The target is the acyl-CoA thioesterase of Ignavigranum ruoffiae.

Target sequence: MIHNIEERLSKLNSLSNFQIHNNIEVTQVGAGKARGIMRAEDFHLNPYGIIHGGAMFSLADTVAGATLMYVDKQISTVTASVNYTAPGLITDEIIADSEIIKDGRTISVVDIVIRNQEDKVLLSGQFTFYKS

Starting minibinder: GRPRTAAEVIRIARRLGMPWVNEELARAYLRSKDGSKAVVVKSSDKDADGEPIYVSLSPRQQRLLAAQ

Co-folded model of the target and the binder:
């Protein structure tokens, strides 16, 4: 059992400048899963008035990485493949859910899905992390 | 005013769109002395393998609860 998950999650939600400035919060981690939310604001919008793909990716990366919070090593993103399957709207409640697919010694693979409050999929993808 | 019981915290949290706030997290919020740190608890709810689940209130979420 990892003794420091409470502290790691607390630091993520208290001190992570990029995540906090983008209104990203991780609400739950454990059992090979994580959940996070992003509160959409005007600064998240692209020129067409929908949520920027980079903002959606940032939520996905944050939550997928949080899935591995039990790992007592540095975690870094190696690659990701995502599909933007519907536009995110400023009025959406944006919710990311992750699930671990492979937990190898050096490489871990995590599935991620972002949905709105109507359970509509906005992004789906897979992240590969290196554990150093 | 600031909520004083776990039941009040849960009621306010649900109204504010925070359904992950359970009794354990609500009690930890009430005990917290440093609102600049996220509150995190190990939940008594577990997955099928008995592995622990952790839930959190960010400083922003704590401020929203306190402003009621």
């Amino acid at each position: 059992m990892i003794h420091n998950i409470e502290e790691r999650l607390s630091k993520l939600n208290s001190l992570s400048n990029f995540q906090i400035h983008n209104n990203i919060e991780v609400t739950q981690v454990g059992a090979g899963k994580a959940r996070g939310i992003m509160r959409a604001e005007d600064f998240h919008l692209n020129p067409y008035g929908i949520i920027h793909g980079g903002a959606m990716f940032s939520l996905a990366d944050t939550v997928a990485g949080a899935t591995l919070m039990y790992v007592d090593k540095q975690i870094s993103t190696v690659t990701a493949s995502v599909n933007y399957t519907a536009p995110g709207l400023i009025t959406d409640e944006i919710i990311a859910d992750s699930e671990i697919i492979k937990d190898g010694r050096t490489i871990s693979v995590v599935d991620i899905v972002i949905r709105n409050q109507e359970d509509k999929v906005l992004l789906s993808g897979q992240f590969t992390f290196y554990k150093s | 005013g600031r909520p004083r019981t776990a039941a009040e915290v849960i009621r306010i949290a649900r109204r504010l769109g925070m359904p992950w706030v359970n009794e354990e997290l609500a009690r930890a919020y009430l005990r917290s002395k440093d609102g600049s740190k996220a509150v995190v608890v190990k939940s008594s709810d577990k997955d099928a393998d008995g592995e622990p689940i952790y839930v959190s209130l960010s400083p922003r979420q704590q401020r929203l609860l306190a402003a009621q």

All structures and effects described here are computed, and none is measured by experiment.

The first candidate changes binder Ser36 to Gly and Gln61 to Ser, and predicted binding goes up. Position 36 only grazes target Ser14 either way. In the third helix, Gln61 packs against and hydrogen-bonds to target Glu25, whereas the shorter serine bonds to both Glu25 and Arg39. Binder Arg60 also switches its salt bridge from target Glu25 to Glu41. This reorganized polar network may explain the gain, and both mutations enter the baseline.

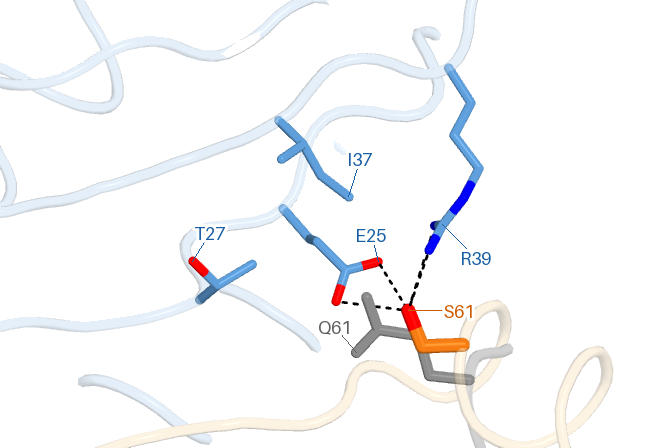
Gln61 to Ser beside target Glu25 and Arg39, with the old side chain gray, the new one orange and target residues blue. Each close-up shows one of several predicted models, with close polar atoms joined by dashes; the text goes by what most predictions agree on, which may be fewer bonds.

Compared with the baseline, the binder carrying Tyr54 to Leu and Ser58 to His shows a large loss of predicted affinity. No reliable pose emerges. Tyr54, on the second strand, covers target Ile5, Glu6 and Val29, and Ser58 hydrogen-bonds to target Glu25. Leucine may cover too little, or histidine may crowd its site.

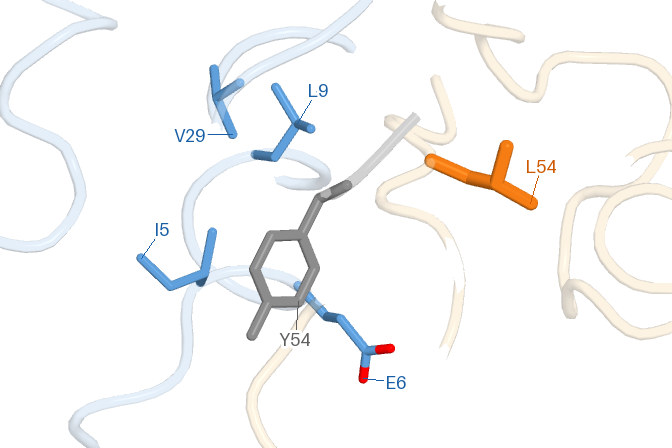
Tyr54 to Leu, overlaid on the earlier pose, with target Ile5, Glu6, Leu9 and Val29.

Predicted affinity for the variant with Ser58 to Arg and Arg60 to Trp falls steeply. Its placement is uncertain. Arginine could in principle pair with target Glu25, but is far longer than serine, and tryptophan cannot keep the salt bridge to target Glu41.

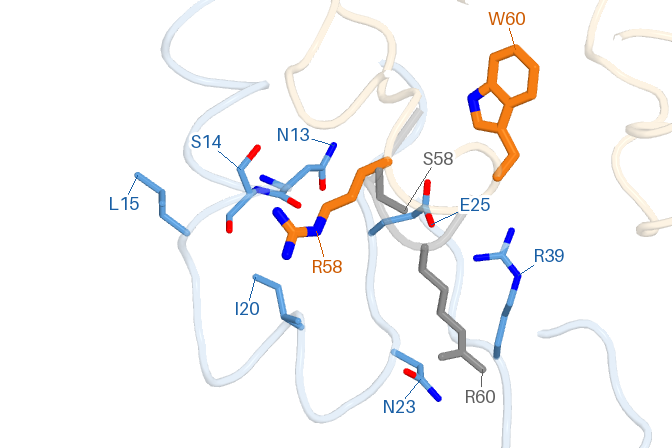
Ser58 to Arg and Arg60 to Trp, overlaid on the earlier pose, near target Asn23, Glu25 and Arg39.

For Val40 to Tyr, Lys42 to His and Ser58 to Tyr, the computed outcome is a large loss. The complex has no dependable model. On the first strand, Val40 lies against target Glu6, Leu9 and Ser10, and Lys42 makes a backbone hydrogen bond to Glu6. Rings may be too bulky here or at position 58.

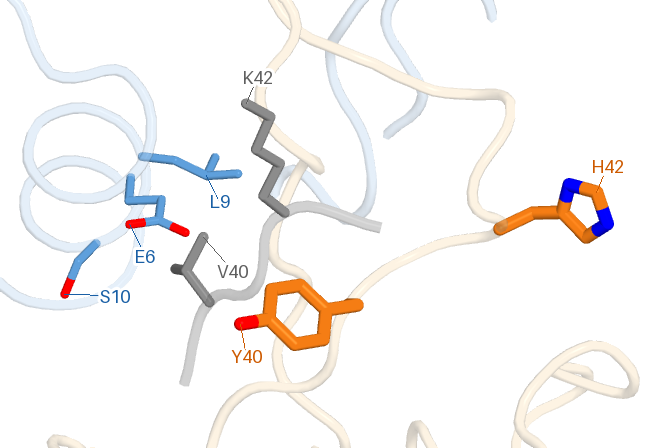
Val40 to Tyr and Lys42 to His, overlaid on the earlier pose, with target Glu6, Leu9 and Ser10.

With Val41 to Ile and Ser56 to Val, predicted binding drops sharply. Position 41 remains marginal. Val56 keeps the backbone pairing with target Thr27 and adds packing, but lacks the hydroxyl that bonds to target Asn13. Binder Ala38 also loses its backbone bond to target Ser10. Extra nonpolar contact seems a poor exchange for these hydrogen bonds.

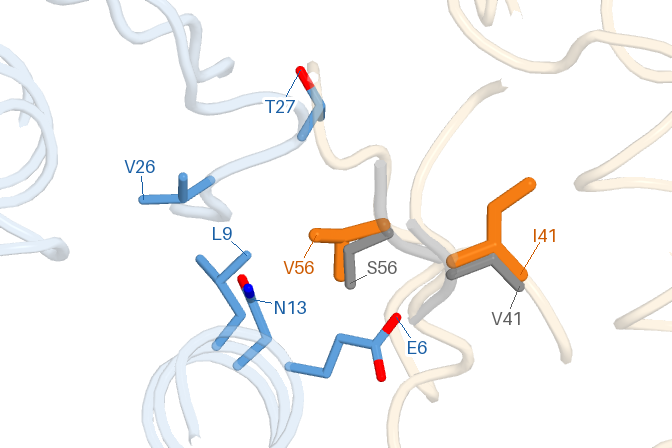
Ser56 to Val and Val41 to Ile, with target Glu6, Leu9, Asn13 and Thr27.

The binder carrying Pro59 to Val, Arg60 to Lys and Ser61 to Arg shows much lower predicted affinity than the baseline. Position 59 loses its faint contact. Lys60 bonds to target Asn23 and the Ile20 backbone but gives up Glu41. Arg61 forms a salt bridge with target Glu25 but lacks serine's bond to Arg39, which binder Leu64 also leaves. The new bonds apparently cannot replace the old network.

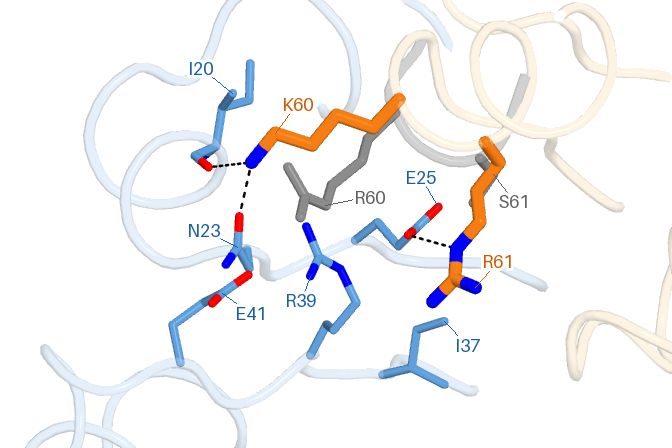
Arg60 to Lys and Ser61 to Arg, with target Ile20, Asn23, Glu25, Arg39 and Glu41.

Predicted affinity for the variant with Lys42 to Ser and Ile53 to Ala goes far down. No convincing pose is found. Serine could still supply the backbone bond to target Glu6, so losing Ile53's packing on target Gln28 is a plausible cause, though an untested one.

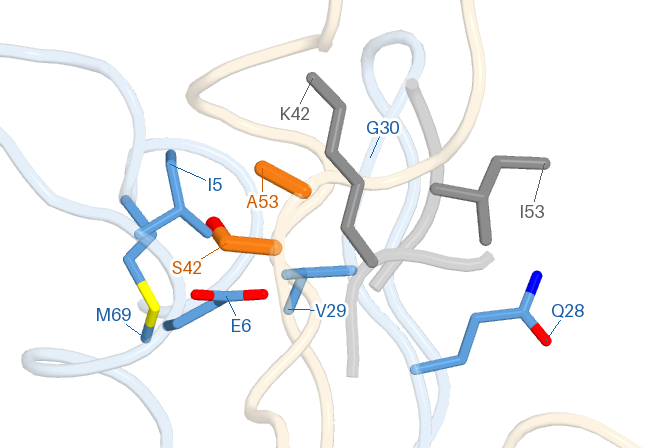
Ile53 to Ala and Lys42 to Ser, overlaid on the earlier pose, with target Glu6 and Gln28.

For Ala7 to Asp, Lys37 to Arg and Val40 to Ser, the computed outcome against the baseline is a gain. Position 7 stays off the interface. Lys37 only skims the target, whereas arginine forms a salt bridge with target Glu7. Ser40 retains valine's packing on target Glu6 and Leu9 and adds hydrogen bonds to the side chain and backbone of Ser10. Either change could suit this partly polar helix face. All three mutations join the baseline.

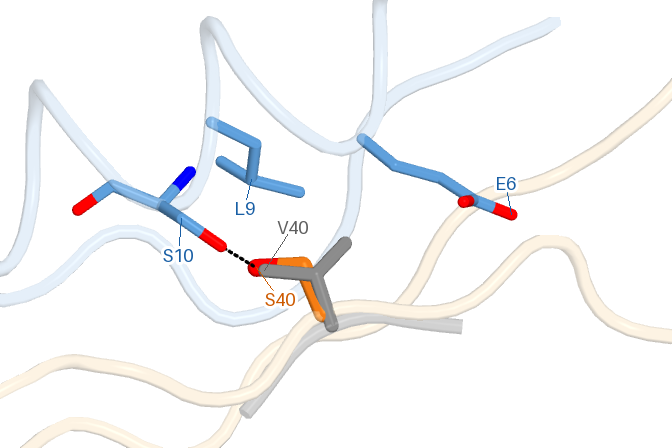
Val40 to Ser, with target Glu6, Leu9 and Ser10.

With Val55 to Pro and Ser58 to Ala, predicted binding goes down heavily. The binder finds no settled position. Proline may distort the strand where Val55 rests on target Gln28, and alanine removes the hydroxyl that serves target Glu25.

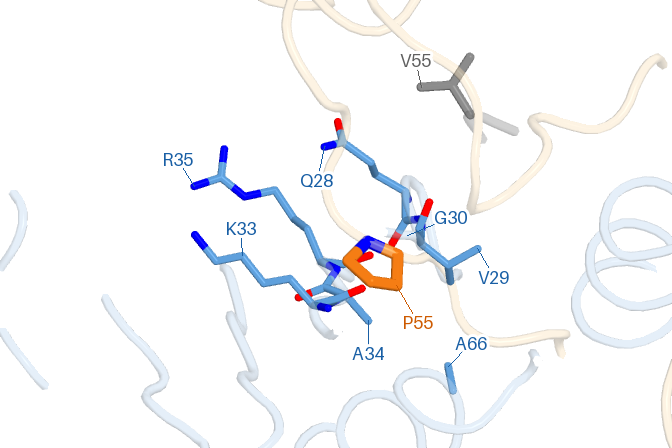
Val55 to Pro, overlaid on the earlier pose, near target Gln28, Val29 and Gly30.

Relative to the baseline, the candidate carrying Val39 to Ala, Glu51 to Tyr and Ser58 to Pro shows a severe loss of predicted affinity. Its pose is unresolved. Val39 only brushes target Ser10, and Glu51 rests on target Ala31. Proline cannot donate a hydrogen bond to target Glu25, which may matter, although the mutations cannot be separated.

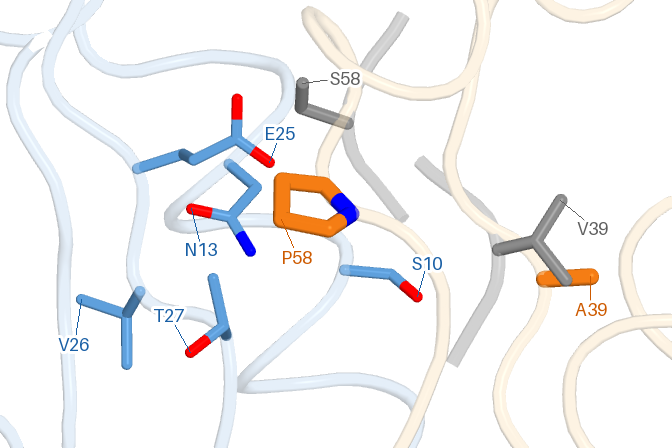
Ser58 to Pro and Val39 to Ala, overlaid on the earlier pose, with target Ser10 and Glu25.

Predicted affinity for the variant with Arg2 to Pro, Pro19 to Asp and Glu51 to Ala stays about the same. Position 2 makes no lasting contact, and Asp19 just reaches target Arg35. Ala51 packs on target Ala31 as glutamate does, suggesting that this loop contact needs no charge. The baseline stands.

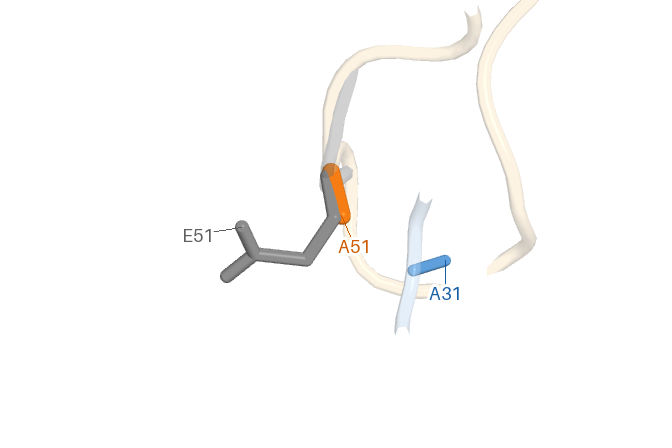
Glu51 to Ala beside target Ala31.

For Trp20 to Tyr and Leu64 to Gln, the computed outcome is a loss. Tryptophan spans target Thr27 and Ile37, while the smaller tyrosine reaches only Thr27. Gln64 replaces leucine's packing on target Arg39 with a hydrogen bond, and binder Arg60 slips off target Asn23. Reduced packing is a likely explanation.

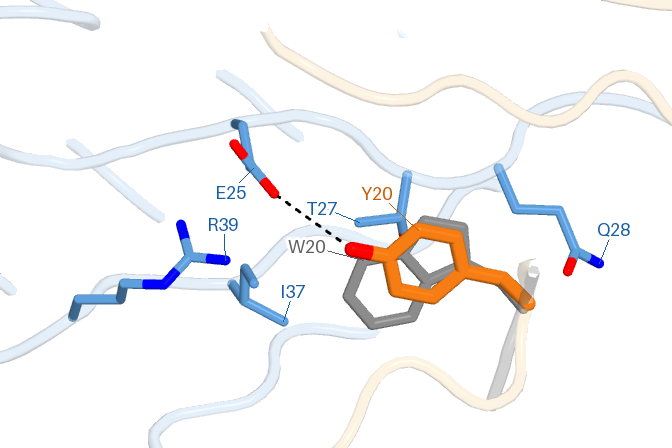
Trp20 to Tyr, with target Thr27 and Ile37.

With just Pro19 to Asp and Glu51 to Ala, predicted binding essentially stays put. Ala51 again preserves the contact with target Ala31, and Asp19, like the proline, has no steady partner. Neither mutation is kept.

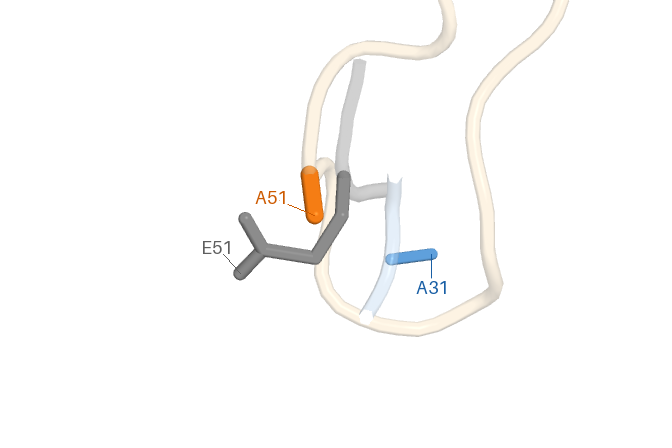
Glu51 to Ala, with target Ala31.

The binder carrying Ala38 to Ile, Val41 to Met and Tyr54 to Pro falls far below the baseline in predicted affinity. No trustworthy pose results. Ala38 sits close to the target helix, making backbone bonds to Ser10 and Ser14, so isoleucine may not fit. Position 41 is peripheral, but Pro54 removes both a ring and a backbone amide hydrogen where the strand pairs with target Val29.

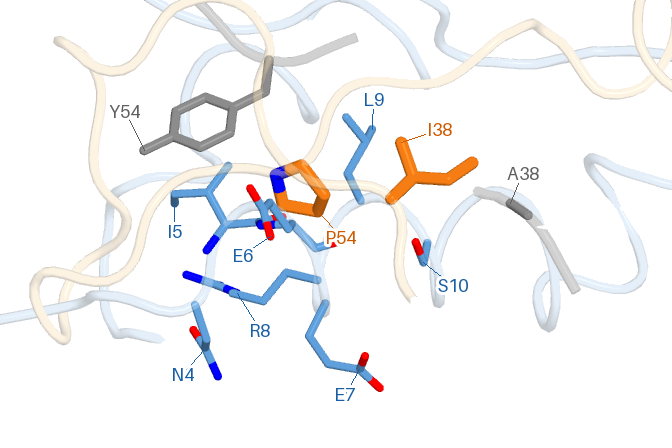
Tyr54 to Pro and Ala38 to Ile, overlaid on the earlier pose, near target Ile5, Glu6 and Ser10.

Predicted affinity for the variant with Pro19 to Asp and Glu24 to Asp is roughly unchanged. Position 24 stays clear of the target. Asp19 now forms a salt bridge with target Arg35, but this pairing varies between candidates and brings no evident benefit. The baseline is retained.

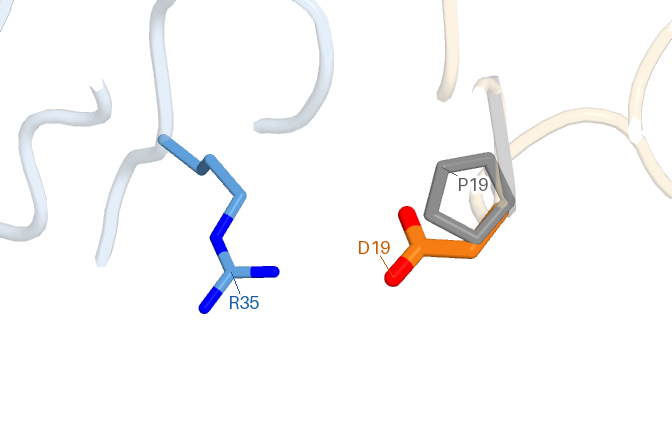
Pro19 to Asp beside target Arg35.

For Val55 to Gln, Ser56 to Glu and Arg60 to Lys, the computed outcome is a heavy loss. The docked arrangement is uncertain. Glutamate puts a long, charged group where serine fits between target Leu9 and Asn13, which may be costly. The other mutations could disturb contacts with target Gln28 and Glu41.

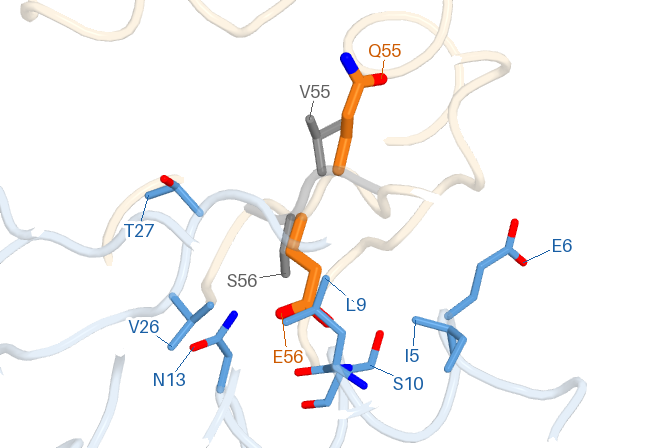
Ser56 to Glu and Val55 to Gln, overlaid on the earlier pose, near target Leu9, Asn13 and Thr27.

The best design is the eighth candidate, which carries Ala7 to Asp, Ser36 to Gly, Lys37 to Arg, Val40 to Ser and Gln61 to Ser. Its interface is confidently modelled, and its predicted binding is far better than that of the starting binder.

Final sequence: GRPRTADEVIRIARRLGMPWVNEELARAYLRSKDGGRAVSVKSSDKDADGEPIYVSLSPRSQRLLAAQ

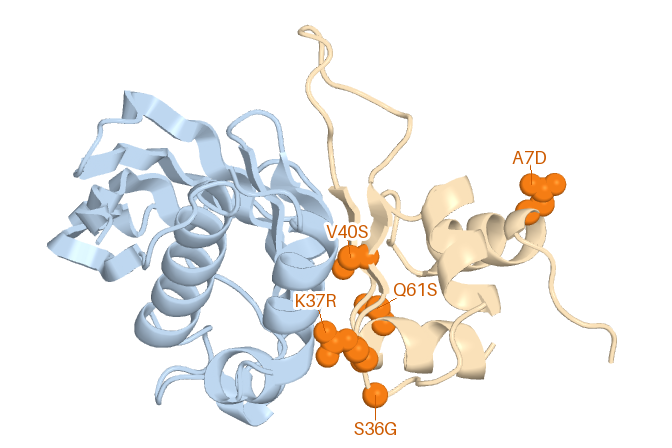
The final complex, with the target pale blue, the binder pale orange and side chains that differ from the start as orange spheres.

Because mutations were tested in groups, the preferences at single positions are inferences. The predictions favor a binder strand that pairs with target Thr27 and Val29, with an aromatic Tyr54 over target Ile5 and nonpolar Ile53 and Val55 against target Gln28. Along the target helix, they favor a small Ala38, hydroxyls at binder positions 40 and 56 for Ser10 and Asn13, and Arg37 for Glu7. Around target Glu25, Arg39 and Glu41, they favor Ser58, Arg60 and Ser61, with Trp20 and Leu64 supplying packing nearby.

Binder positions 2, 19 and 24 tolerate the changes tried, and position 51 accepts alanine. The predictions argue against proline in the pairing strand, bulky groups at the small contact positions, and replacing Ser58, since every candidate that does so loses a reliable pose.